The target is an esterase from Enterobacteriaceae.

Target sequence: MWDSVGKIDNKTWFVAHSLGCVTILRLLAQLTVNEMPAGIILVSGFNETLPIWRQHGLSEMDTFIYPPLEMGQIVNGVKHRYVIGSLNDTIVPTELTLKLSQQLNAPFYALPDSGHFLGDDGINELPLVLQLLI

Starting binder: MKPEVYVFDVEDKPDKDDDSSLVLTKEVYEIDDDNKKELSRIEIDVPPDEVVDEMKKLLKESADDI

Here is the predicted structure of the unmutated complex.
């Protein structure tokens, strides 16, 4: 158990975007089911090497993917799990985000035209995120 | 105490040429009756293999500042 993050409780929510998704999942995988937040909302997440990483030889990014992430404690401990993707995302192909939702046994919300959720499409301005938090 | 929402993003900074550091952003919001109030925002440059540990560190600091 990692020490002194004991302010994560059943009222805490995490919202993450892109690489932040797999990063927060790796952090949560180190916790027990009694230490989990109330909910997570993962936007344009993935849990595998991206095509653009392979295209540009970005092997340093493998640290986010390996060793393989174990989802069991997250699935069992986080009550509210939501995955959001964009059908025209050119950075993270939508099928990778769908696969992540299946690994988490979580609802998948596919938006038609949000790109990679940047700028005005960013997760801070996304109404669906507010709706899921309420 | 109202629920707090932690928003995490990790981005590549294209203006760095070698061993690119990523930008870890943490935002903390308070949600009250459909209103979102930003409580804090931090951006730090972090090597890829340190991002998870830095996220843990930022979460510890937020807990202490409550």
């Amino acid at each position: 158990m990692w020490d002194s993050v004991g302010k994560i409780d059943n009222k805490t929510w995490f919202v993450a975007h892109s690489l932040g998704c797999v990063t927060i999942l790796r952090l949560l995988a180190q916790l027990t089911v009694n230490e989990m937040p109330a909910g997570i909302i993962l936007v344009s997440g993935f849990n595998e090497t991206l095509p653009i990483w392979r295209q540009h030889g970005l092997s340093e990014m493998d640290t986010f993917i390996y060793p393989p992430l174990e989802m069991g404690q997250i699935v069992n401990g986080v009550k509210h799990r939501y995955v959001i993707g964009s059908l025209n995302d050119t950075i993270v192909p939508t099928e990778l985000t769908l696969k992540l939702s299946q690994q988490l046994n979580a609802p998948f919300y596919a938006l038609p035209d949000s790109g990679h959720f940047l700028g005005d499409d960013g997760i801070n301005e996304l109404p669906l995120v507010l709706q899921l938090l309420i | 105490m109202k629920p707090e929402v932690y928003v995490f993003d990790v981005e590549d900074k294209p203006d760095k040429d070698d061993d690119s550091s990523l930008v870890l952003t943490k935002e903390v919001y308070e949600i009250d009756d459909d209103n979102k109030k930003e409580l804090s925002r931090i951006e730090i440059d972090v090597p890829p293999d340190e991002v998870v540990d830095e996220m843990k560190k930022l979460l510890k600091e937020s807990a202490d500042d409550i």

All structures and outcomes here are computed predictions, not measurements.

On the binder's first strand, Y6 lies against target T12 and F14; on its second, E27 hydrogen-bonds to target N124. Does Y6I+E27A compromise predicted recognition of the target?

Prediction: No, recognition is essentially unaffected. I6 keeps those contacts and the backbone pairing with target W13 and V15, while A27 has no steady partner. Neither original side chain seems essential. The starting binder remains the incumbent, the best design so far.

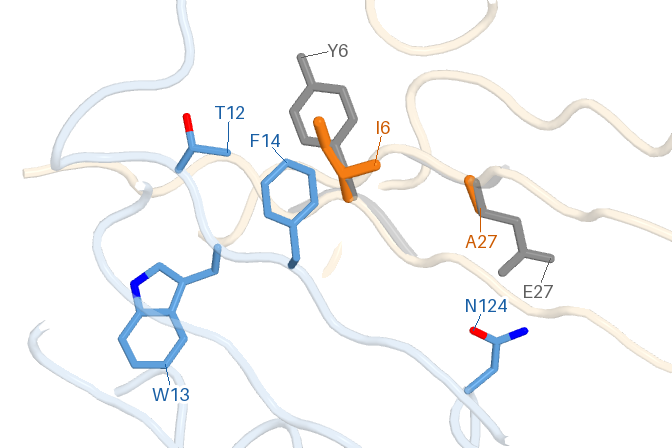
Y6I+E27A with target T12, W13, F14 and N124; old side chains are gray, new ones orange and target residues blue. In every panel, a dashed line is a polar contact in that particular model; a bond that most other predictions lack is treated as absent in the text.

S62, in the binder's helix, makes no lasting target contact. Is the S62P mutant predicted to improve on the incumbent?

Prediction: No, it is roughly equal and is set aside. P62 grazes target G6, and binder A63 leaves target K7. This pose apparently tolerates proline, despite its tendency to disrupt helices.

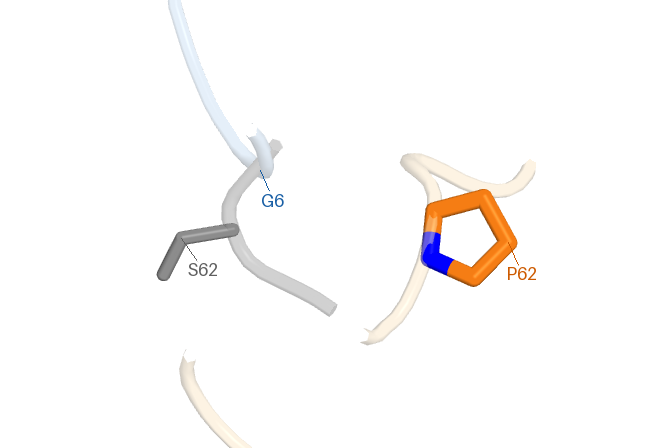
S62P near target G6, with the old binder laid onto the new pose.

Binder V5, on the first strand, rests against target W13 and L133. True or false: V5R weakens predicted binding.

Prediction: True, it becomes much weaker, and the incumbent stays. The mutant has no reliable docked position, probably because a long, charged side chain suits this hydrophobic patch poorly.

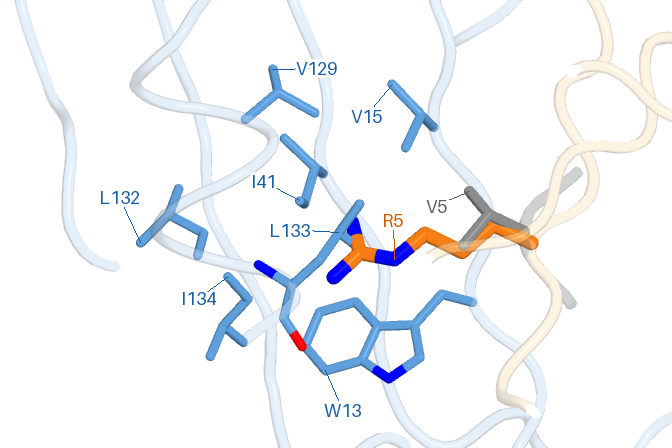
V5R laid onto the earlier pose, near target W13, V15 and L133.

D34, in a binder loop, just reaches target I134. Is D34N predicted to bind better, worse or the same as the incumbent?

Prediction: About the same, so it is not kept. N34 brushes target L130 and I134, suggesting that charge matters little at this fringe.

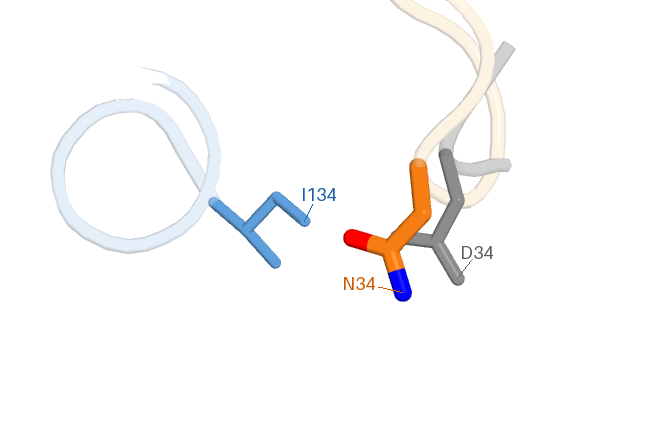
D34N beside target I134.

Binder F8 nestles against target F14 and I24 while its backbone pairs the first strand with target V15 and H17. Would F8N bind any differently in the model?

Prediction: Yes, far more weakly, and it is dropped. No dependable complex emerges. Small, polar asparagine likely cannot replace the ring's hydrophobic packing, and it also favors strands less.

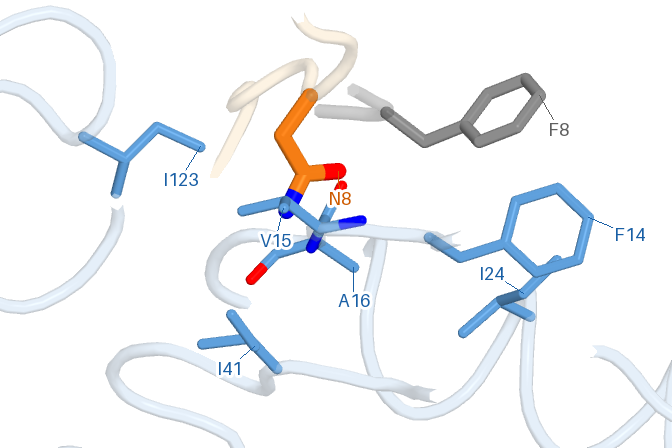
F8N laid onto the earlier pose, near target F14, V15 and I24.

On the binder's first strand, E4 skims target K11, T12 and W13; on its third, K36 hydrogen-bonds to the backbone of target N124. Is E4R+K36Y expected to hold the target more firmly?

Prediction: Yes, more firmly, and it becomes the incumbent. R4 forms backbone hydrogen bonds with target K11 and W13. Y36 keeps the lysine's bond and adds packing against target N124, L130 and L133. Longer strand pairing and added nonpolar contact could both help, but neither substitution is tested alone.

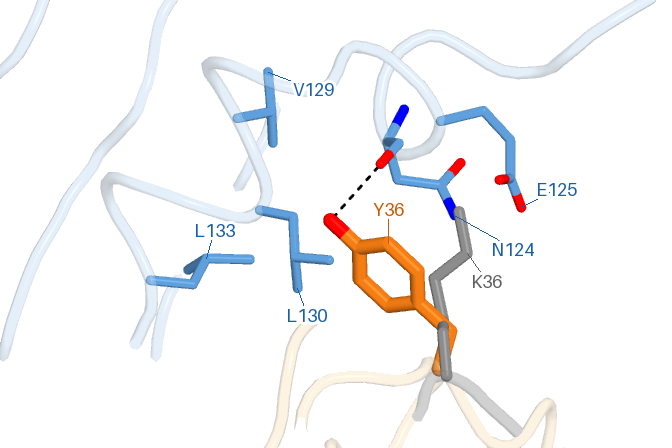
K36Y with target N124, L130 and L133.

K60, in the binder's helix, sits lightly against target S4 and V5. Does K60A compromise predicted recognition?

Prediction: No, recognition is about unchanged, and the incumbent stands. A60 settles against the same residues, so lysine's length and charge seem dispensable.

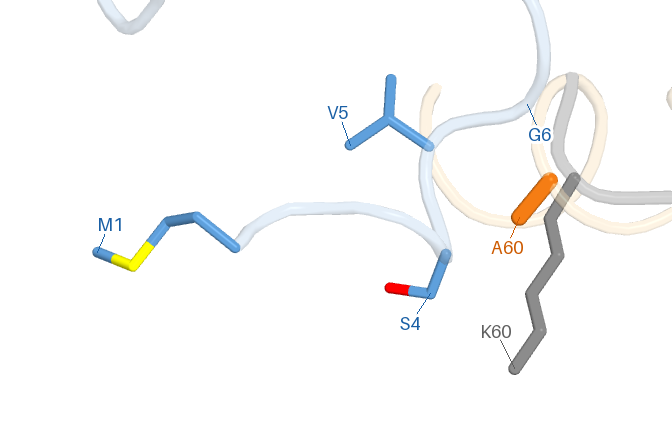
K60A with target S4 and V5.

D12, on the binder's first strand, makes glancing contact with target M61. Is the D12L mutant a predicted improvement?

Prediction: Yes, a large one, and it is the new incumbent. L12 lightly touches target L19, W53 and L58, and the binder shifts position. Binder R4 gains a salt bridge to target D9 and a hydrogen bond to the K7 backbone, though it also nears the like-charged K11. Binder L22 leaves target M61 and F64. Removing a charge from hydrophobic surroundings may permit better seating overall, since leucine's own contacts look too slight to explain the gain.

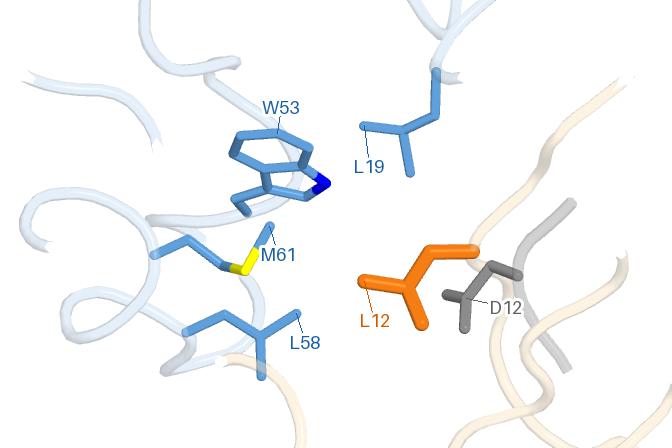
D12L among target L19, W53, L58 and M61.

Binder E11, on the first strand, hydrogen-bonds to target H17, S18 and H116. True or false: E11D weakens predicted binding.

Prediction: True, by a wide margin, so E11 stays. D11 bonds to target S18 and H116 but misses H17, and binder V7 and Y29 lose hold of target N124. The charge is unchanged, so glutamate's extra reach is probably what matters.

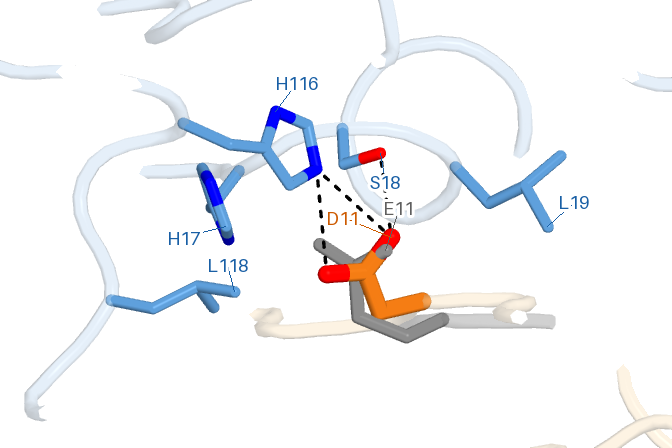
E11D with target H17, S18 and H116.

L59, in the binder's helix, now leans on target T23, R26 and F64. Is L59I modelled to bind better, worse or the same?

Prediction: Better, and it takes over as incumbent. I59 retains those contacts and adds target L27, while binder I66 gains a backbone hydrogen bond to target K7. Isoleucine's branching may fit this helical surface more closely, even though binder M55 loses target M61.

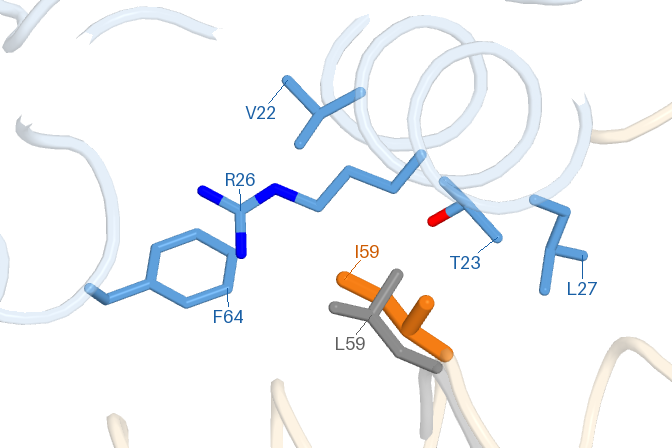
L59I with target T23, R26, L27 and F64.

K56, also in the binder's helix, only brushes target F64. Would K56R change predicted binding?

Prediction: No, hardly at all, and it is not carried forward. R56 hydrogen-bonds to the backbone of target T63, but a bond at the rim may gain little over bonding to water.

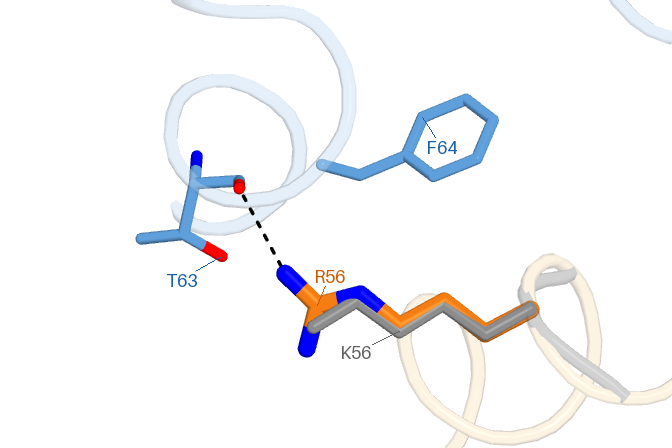
K56R near target T63 and F64.

Binder V10, on the first strand, fits against target L19 and G20 and shares a backbone hydrogen bond with L19. Is V10R expected to hold the target more firmly?

Prediction: No, far less firmly, so V10 remains. R10 adds a backbone bond to target H17 and contact with T23, but binder E11 loses its bond to H17, and binder V7 leaves target I123 and N124. The bulky, charged side chain seems to unsettle its neighbors.

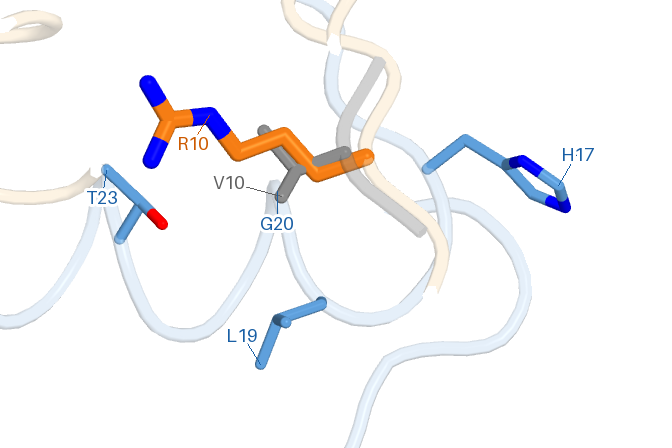
V10R with target H17, L19, G20 and T23.

In the present incumbent, helix residue S62 grazes target T23 and L27. Does S62P compromise predicted recognition in this setting?

Prediction: Yes, severely, and it is rejected. P62 skims target W2 and L27, while binder I59 loses target R26 and L27. The same substitution was neutral earlier, so proline may be costly only now that this stretch of helix sits differently against the target.

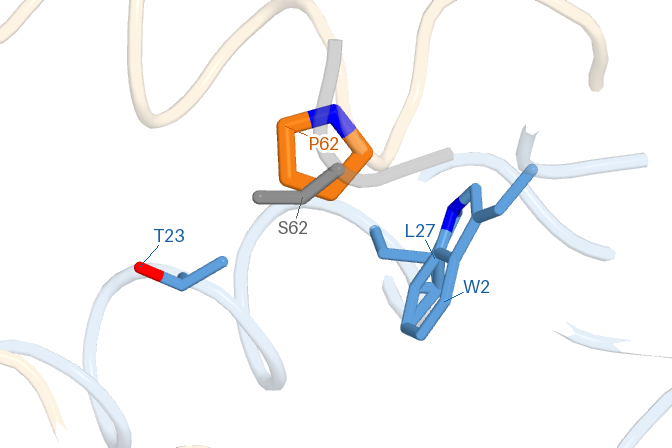
S62P near target W2, T23 and L27.

P3, in the binder's opening loop, lies against target W13, and S62 still grazes target T23 and L27. Is the P3K+S62P mutant a predicted improvement?

Prediction: No, a large step backward, and the incumbent holds. K3 keeps target W13 and hydrogen-bonds to the L133 backbone, while P62 has no stable contact. The binder moves, and its R4 loses the bonds to target K7 and D9. This mutant alone cannot apportion the loss between the substitutions.

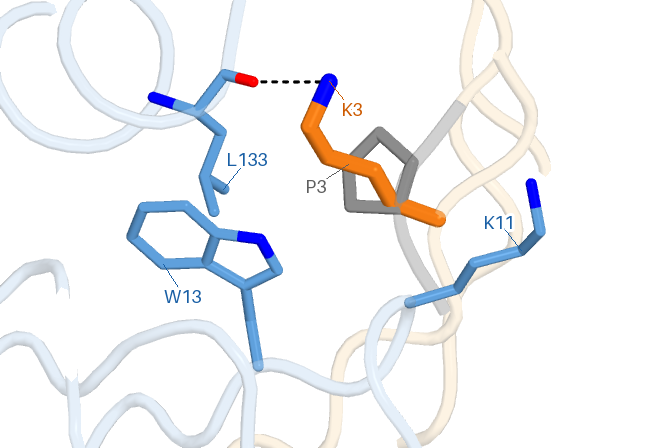
P3K, within the double mutant, near target K11, W13 and L133.

Binder P3 again starts against target W13. True or false: P3K by itself weakens predicted binding.

Prediction: True, it becomes much weaker without any help from S62P, so P3 stays. K3 touches target W13 and L133 and bonds to the latter's backbone, but again the binder shifts and its R4 parts from target K7 and D9. Proline's rigidity may keep the neighboring arginine in place.

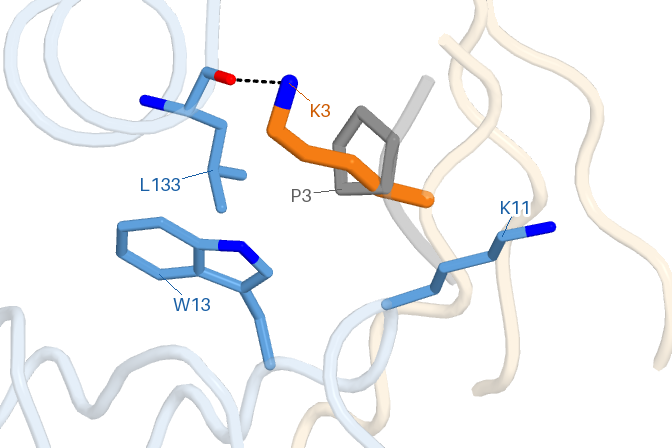
P3K alone near target K11, W13 and L133.

P48, in the binder's helix, has only slight contact with target L58. Is P48A predicted to bind better, worse or the same?

Prediction: Much the same, so the incumbent is retained. A48 brushes target L58 and E60, and the position appears peripheral.

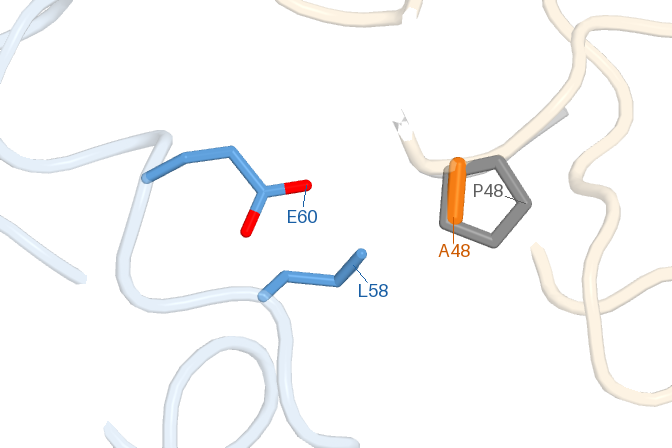
P48A near target L58 and E60.

The best design overall carries E4R+D12L+K36Y+L59I and is predicted to bind far better than the starting binder.

Final binder: MKPRVYVFDVELKPDKDDDSSLVLTKEVYEIDDDNYKELSRIEIDVPPDEVVDEMKKLIKESADDI

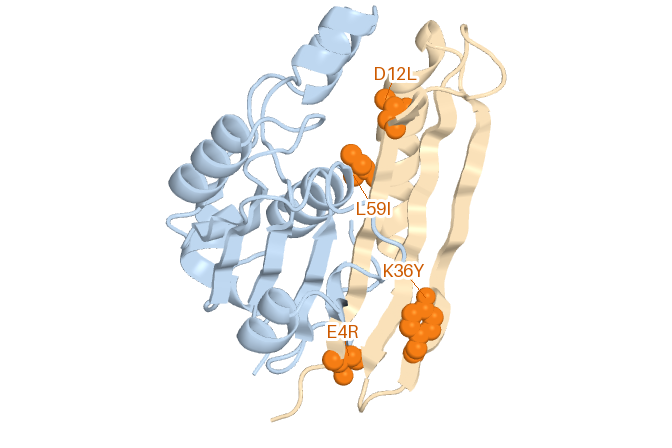
The final complex, with the target pale blue, the binder pale orange and the substituted side chains as orange spheres.

The predictions favor a binder whose first strand pairs with the target's backbone from K11 to L19. That strand wants hydrophobic side chains at binder position 5, against target V15 and L133, and position 8, against target F14 and I24. Position 10 favors compact valine beside target L19 and G20, position 11 a glutamate long enough to reach target H17, S18 and H116, and position 12 leucine over aspartate. In the helix, isoleucine at 59 suits target T23, R26, L27 and F64.

R4 and Y36 are favored as a pair, although only R4 keeps prominent contacts in the final complex, including its salt bridge to target D9. Binder positions 6, 27, 34, 48, 56 and 60 tolerate the substitutions tried. The predictions argue against arginine at 5 or 10, asparagine at 8, aspartate at 11, lysine in place of P3, and proline at 62 once the helix takes its final position.